# Shaping a minibinder against a bacterial PH domain-containing protein

The target was a PH domain-containing protein from Rhodobacterales, possibly just one domain of it.

Target sequence: MEKFNFIVDVMNNGPIERMESFVHEEFLFFKEYGMQDRGEWLSEIRELVEGDWQFKEPNLVAENEDVLVFNHIVLDDGQKFRVTAVNFSKDGQTWRLSTHRTLIKD

The site covered a sheet bearing Phe30, Val86, Phe88 and His100, a loop from Lys31 to Gln36, and a neighbouring acidic helix. The binder had 86 residues in four helices.

Starting binder: DDDDRRDRDRRRRDRRYFRSEEDLEERYEVLKEFFEGLEEAAEEGKPVEALIDLAKAGFKDLLRALLAGGDVPPEIRESVREFLAQ

Predicted starting complex, target first:
């Protein structure tokens, strides 16, 4: 629960510098059609945090010392998606991330 | 239109670590199956420990697909192998 709450709070409320100390120097984000390293990922989420980003319906699925699984809702081009994130830690820092989104039909 | 440019900029910055479109599609299928299986287990009410195990196993499958199909820099390849050794 601790990492989940921290991530949600930083992304919603900032400042992004709170995240930087918790992201491993060897961080990799495995996207559906690409990959980002630490610098690339932090640059992208800085734009979100400094804008008006807010997690919509963040939901914890599973968490222990090493793994965090959660999902949340994203609206994109008038469509609603559930995004599921799997996050792995190393030495208490975010080390590996992968996400997948699924269209939600109402 | 600035929305179109912004979307393209985000996508073009993604790393291309795959030798071909076929390798990229294979990775996407592994990723899709991984998340669908994890989400199904969560909806079925599987215990947290089982969901953690599924996340680890599926992520290893994703990393294996990356190594098999990709032209991955040596430092990234070694880091990926470290995860697989767990």
């Amino acid at each position: 629960m601790e990492k989940f709450n921290f991530i949600v709070d930083v992304m919603n409320n900032g400042p992004i510098e709170r995240m930087e100390s918790f992201v491993h120097e060897e961080f990799l984000f495995f996207k559906e059609y690409g990959m980002q390293d630490r610098g690339e990922w932090l640059s992208e989420i800085r734009e979100l945090v400094e804008g008006d980003w807010q997690f919509k319906e963040p939901n914890l699925v599973a968490e222990n010392e090493d793994v965090l699984v959660f999902n949340h809702i994203v609206l994109d081009d008038g469509q609603k998606f559930r995004v599921t994130a799997v996050n792995f830690s190393k030495d208490g820092q975010t080390w590996r991330l992968s996400t997948h989104r699924t269209l939600i039909k109402d | 239109d600035d929305d179109d440019r912004r979307d393209r900029d985000r996508r073009r910055r993604d790393r291309r670590y795959f030798r071909s479109e076929e390798d990229l599609e294979e990775r996407y299928e592994v990723l899709k199956e991984f998340f669908e299986g994890l989400e199904e287990a969560a909806e079925e009410g599987k215990p947290v420990e089982a969901l953690i195990d599924l996340a680890k196993a599926g992520f290893k499958d994703l990393l294996r697909a990356l190594l098999a199909g990709g032209d991955v820099p040596p430092e990234i390849r070694e880091s990926v192998r470290e995860f697989l050794a767990q």

All structures and binding effects described here were computed, not measured. Each trial was compared with the baseline, the best design up to that point.

## 1. Arg27Met, Tyr28Trp and Glu39Asn

These swaps left predicted affinity about the same. Met27 traded a hydrogen bond to the target's Lys31 backbone for packing on its Phe30. Trp28 kept target Glu32 but lost Tyr33 and His100, while Asn39 preserved the hydrogen bond to target Thr84. The binder shifted, and the swaps were dropped.

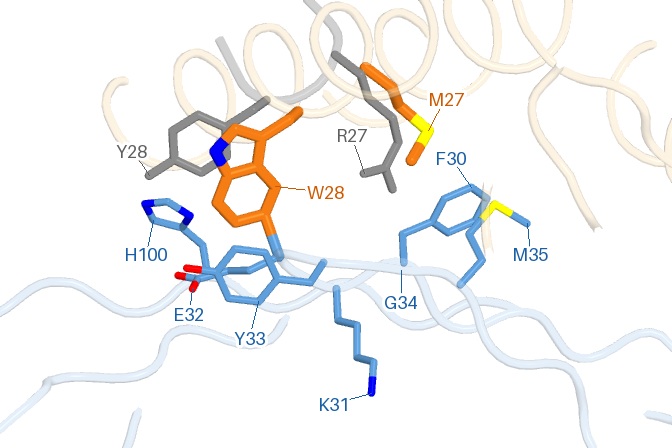
Tyr28Trp and Arg27Met near target Phe30, Glu32 and Tyr33, with old side chains gray, new ones orange and target residues blue. In every panel, a dashed line is a polar contact in that particular model; only those that persist from model to model count as bonds in the text.

## 2. Leu24Gln

With Leu24Gln, computed binding held steady. Leucine had packed against target Tyr33, which glutamine only grazed. The binder's Phe18 picked up that ring, perhaps compensating. Leu24 stayed.

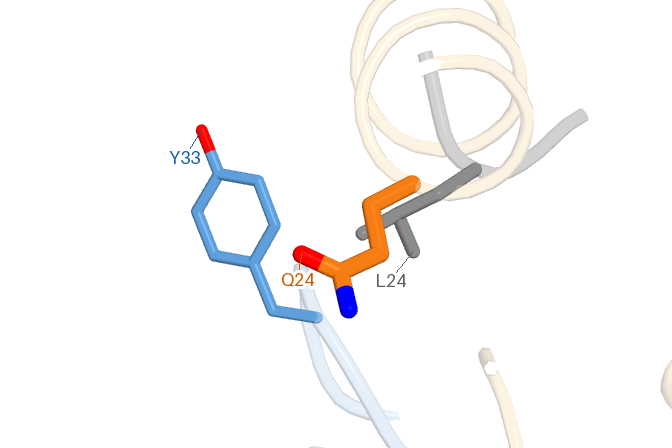
Leu24Gln beside target Tyr33.

## 3. Lys32Asn, Phe35Asn and Phe59Gln

This combination was predicted to diminish binding sharply and was discarded. Phe35 had covered target Thr84, Val86 and Ser98 through His100, whereas Asn35 offered a hydrogen bond to Thr102. Gln59 kept target Phe88 and bonded to Ser98 but lost Phe30 and Arg96. Asn32 left target His100, and the binder moved. Polar groups probably could not replace the buried rings, though no swap was tested alone.

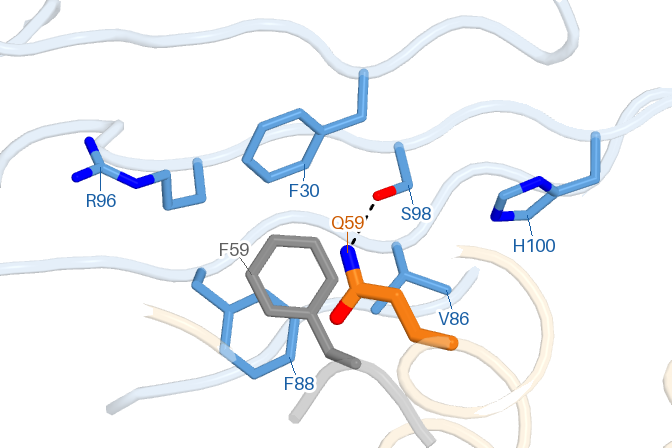
Phe59Gln among target Phe30, Phe88, Arg96 and Ser98.

## 4. Arg13Lys, Lys32Met and Phe35Tyr

Predicted affinity was essentially unchanged by these swaps. Tyr35 preserved phenylalanine's packing and added hydrogen bonds to target Ser98 and Thr99. Met32 loosened the contact with target His100, and position 13 remained marginal. The sheet apparently accommodated either ring, but the baseline stood.

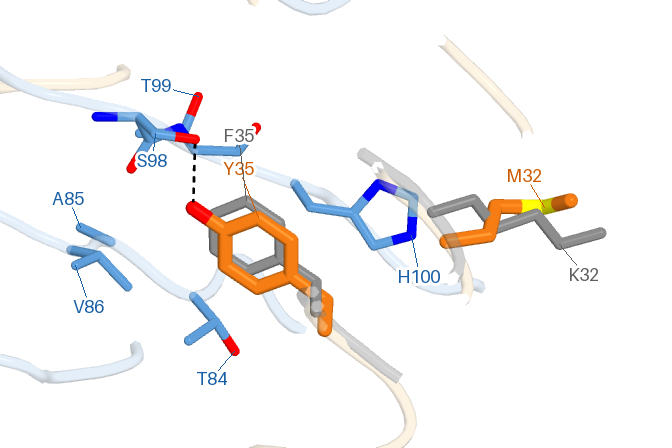
Phe35Tyr and Lys32Met against target Val86, Ser98, Thr99 and His100.

## 5. Arg15Ile, Phe34Leu and Glu39Gln

Together, these swaps were expected to hurt. Leu34 lost phenylalanine's contact with target Val86, and Gln39 lost the hydrogen bond to target Thr84. Ile15 merely brushed target Met35, where arginine had made no lasting contact. A looser hold on the sheet was the likely cost, and none was kept.

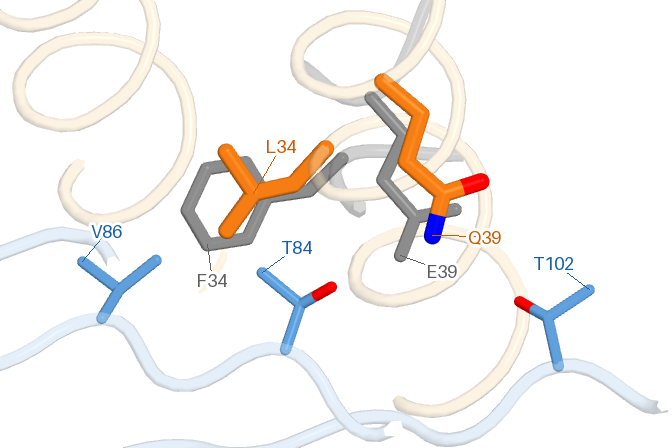
Glu39Gln and Phe34Leu near target Thr84, Val86 and Thr102.

## 6. Arg10Glu, Leu31His and Leu66Phe

With these swaps, computed binding went up, and all entered the baseline. His31 retained leucine's packing on target Glu32 and His100 and added a hydrogen bond to the Thr99 backbone. Phe66 presented a larger surface to the same partners as leucine, target Phe30 and Met35. Glu10 gave up a salt bridge to target Glu44, while the binder's Asp14 and Arg16 gained bonds to the target loop's backbone. The credit could not be divided among the swaps.

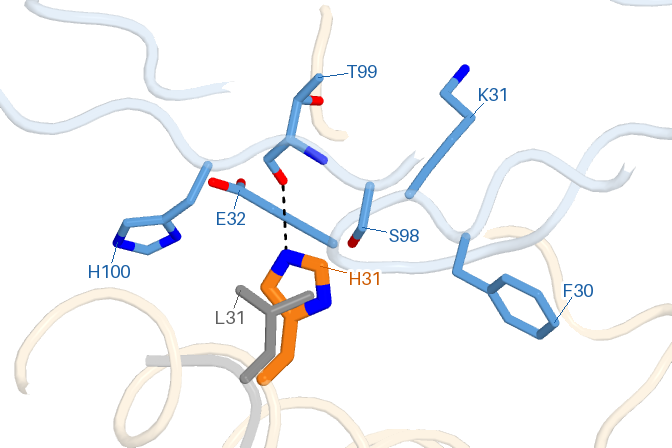
Leu31His beside target Glu32, Thr99 and His100.

## 7. His31Lys, Phe35Leu and Phe66Leu

Predicted affinity decreased with this set, which was rejected. The binder's Lys31 kept the bond to target Thr99 and formed a salt bridge with Glu32, but lost His100. Leu35 no longer reached target Thr84 or Ser98, while Leu66 retained Phe30 and Met35. The new charge pair seemingly could not offset the loss of ring packing.

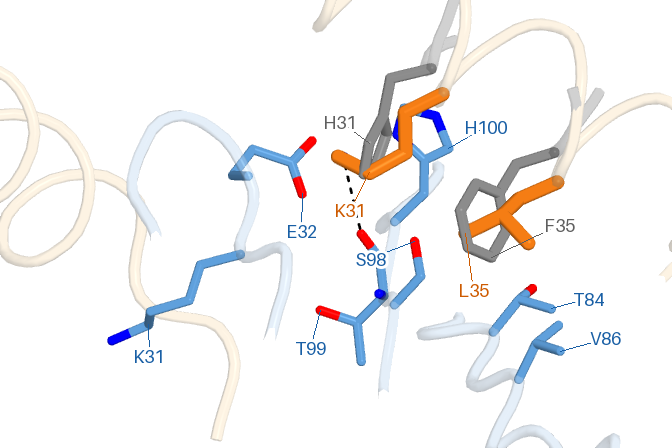
His31Lys and Phe35Leu near target Glu32, Thr84, Ser98 and His100.

## 8. Phe66Ser

On its own, Phe66Ser was predicted to diminish binding. Serine still touched target Phe30 but lost Met35, and the first helix's bonds to the target loop's backbone disappeared. Hydrophobic bulk here probably supported that loop, so Phe66 remained.

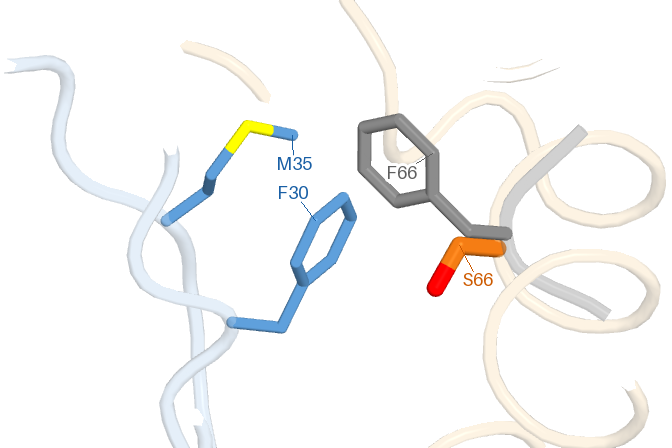
Phe66Ser next to target Phe30 and Met35.

## 9. Asp14Phe

Asp14Phe was predicted to boost binding and was carried forward. Aspartate had made a backbone-to-backbone hydrogen bond with target Tyr33, whereas phenylalanine packed across Tyr33, Gly34 and Met35. Because glycine has no side chain, it plausibly left room for a flat ring. The binder's Glu10 and Arg6 also gained salt bridges, to target Lys31 and Glu47 respectively.

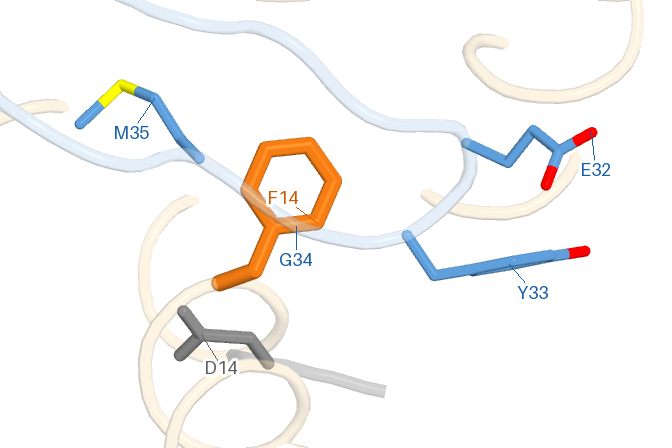
Asp14Phe against target Tyr33, Gly34 and Met35.

## 10. Tyr17Gln

Computed binding went down with Tyr17Gln. Tyrosine had rested on target Met35, which glutamine hardly reached, and the binder's Glu10 lost its bond to that residue's backbone. Weaker contact with the methionine likely explained the drop. Tyr17 was retained.

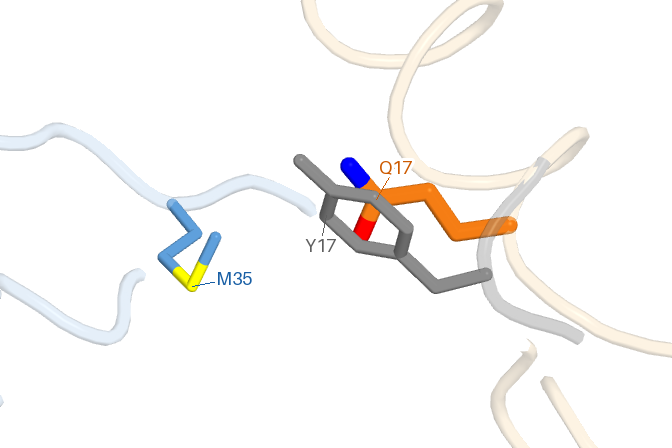
Tyr17Gln beside target Met35.

## 11. Glu10Gln

Glu10Gln was expected to make little difference. Glutamine replaced the salt bridge to target Lys31 with a hydrogen bond, stayed bonded to Gln36, and removed a like charge near Glu44. Lost attraction and relieved repulsion may have cancelled. The baseline kept Glu10.

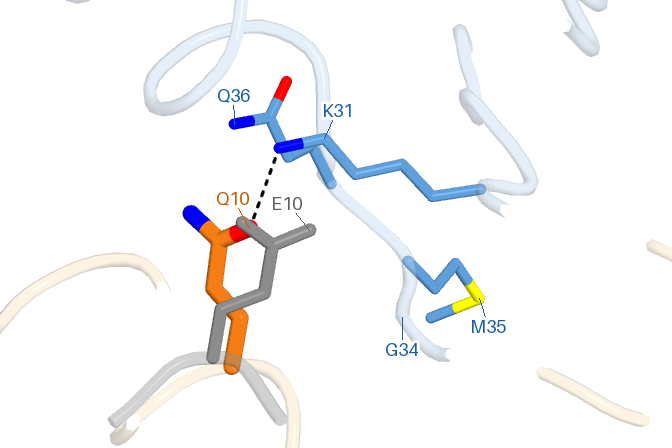
Glu10Gln among target Lys31, Gly34, Met35 and Gln36.

## 12. Phe14Asn

For Phe14Asn, predicted affinity decreased. Packing on target Tyr33 and Gly34 vanished, leaving a faint touch on Met35, and the binder's Arg6 lost its salt bridge. Like aspartate, asparagine seemed too small and polar to cover the loop. Phe14 stayed.

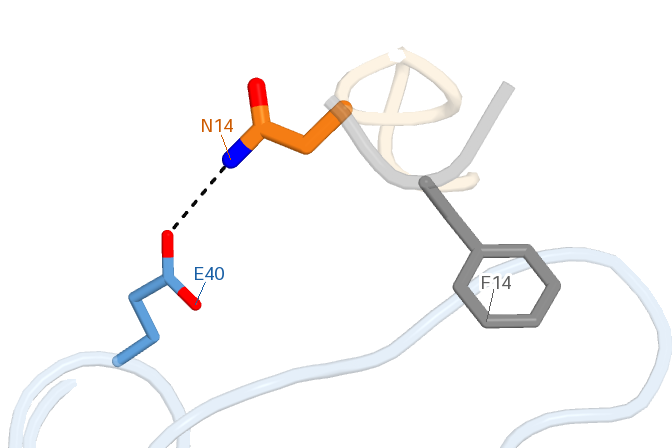
Phe14Asn with target Glu40, the old binder being laid onto the new pose.

## 13. Arg27Ser

Arg27Ser left computed binding roughly level and was not adopted. Arginine had hydrogen-bonded to the backbone of target Lys31 and Glu32, while serine made no stable contact. Those bonds apparently contributed little, as is common when water can substitute.

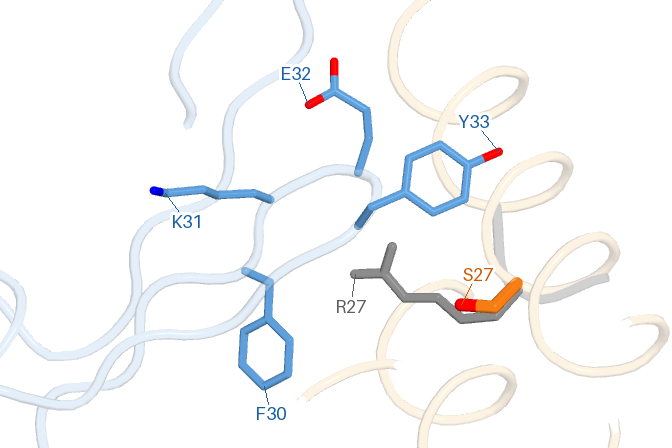
Arg27Ser near target Lys31 and Glu32.

## 14. Arg6Tyr, Tyr17Gln and Arg27Tyr

The predicted effect of these swaps was neutral, so the baseline stood. Tyr6 exchanged the salt bridge to target Glu47 for contacts with Glu32 and Arg101. Tyr27 kept the bond to the target's Lys31 backbone and packed along Glu32 through Gly34. This time Gln17 both packed on target Met35 and bonded to its backbone, suggesting that its earlier cost depended on its surroundings.

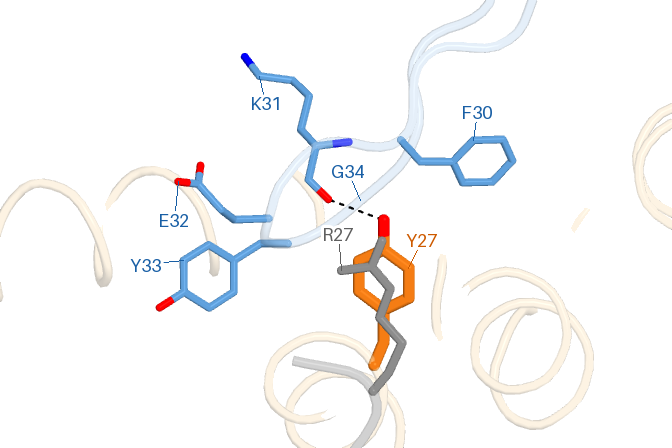
Arg27Tyr along target Lys31, Glu32, Tyr33 and Gly34.

## 15. Arg6Tyr

By itself, Arg6Tyr scarcely moved predicted affinity. The salt bridge to target Glu47 gave way to packing on Tyr33, apparently an even trade. Arg6 remained.

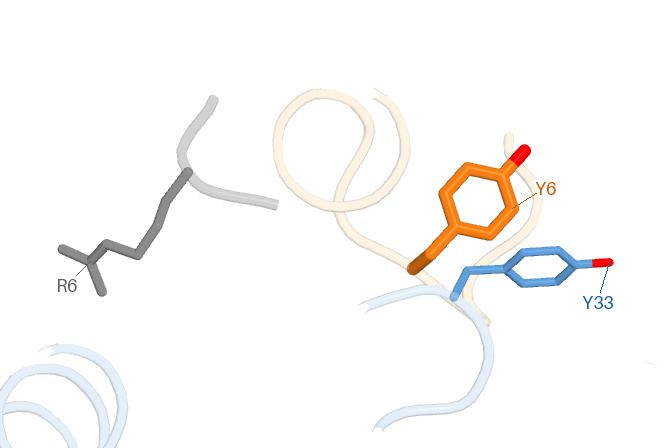
Arg6Tyr beside target Tyr33, with the old binder laid onto the new pose.

## 16. Lys56Arg

Lys56Arg was expected neither to help nor to hurt. Lysine had packed on target Val67, while arginine only skimmed Asp66, Val67 and Phe88. The lysine's contact seemed minor, and the baseline was unchanged.

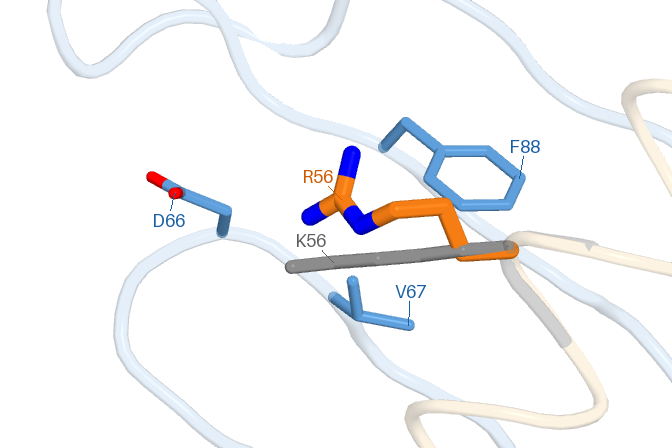
Lys56Arg near target Asp66, Val67 and Phe88.

## What this target wants from a binder

The best design came from trial 9 and carried Arg10Glu, Asp14Phe, Leu31His and Leu66Phe. Its interface was modelled with confidence, and its predicted binding was far better than at the start.

Final binder: DDDDRRDRDERRRFRRYFRSEEDLEERYEVHKEFFEGLEEAAEEGKPVEALIDLAKAGFKDLLRAFLAGGDVPPEIRESVREFLAQ

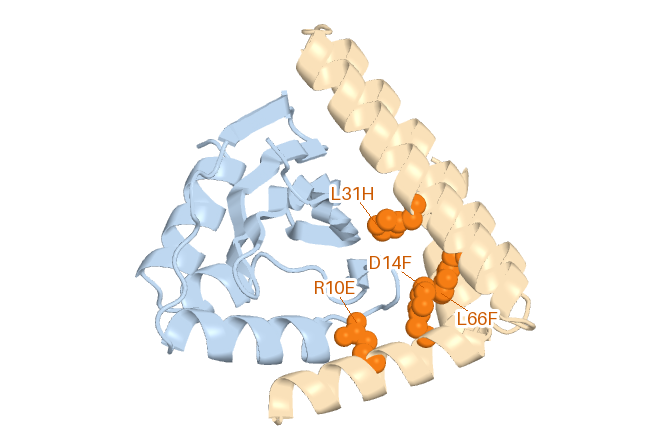
The final complex, with the target pale blue, the binder pale orange and side chains that differ from the start as orange spheres.

The predictions favored large, ring-bearing side chains around the target's Tyr33–Met35 loop. Single swaps supported phenylalanine at binder position 14, hydrophobic bulk at 66 and, depending on its neighbours, tyrosine at 17.

On the target's sheet, they favored phenylalanine or tyrosine at binder position 35, along with Phe34, Phe59, His31 and a hydrogen-bonding side chain at 39, although that evidence came from combined swaps. The binder's Ile52 and Phe83 also packed on the sheet but were never varied.

Binder positions 6, 10, 24, 27 and 56 tolerated the alternatives tried. The predictions mainly argued against replacing packed rings with smaller or polar side chains, even when these offered a new hydrogen bond or salt bridge.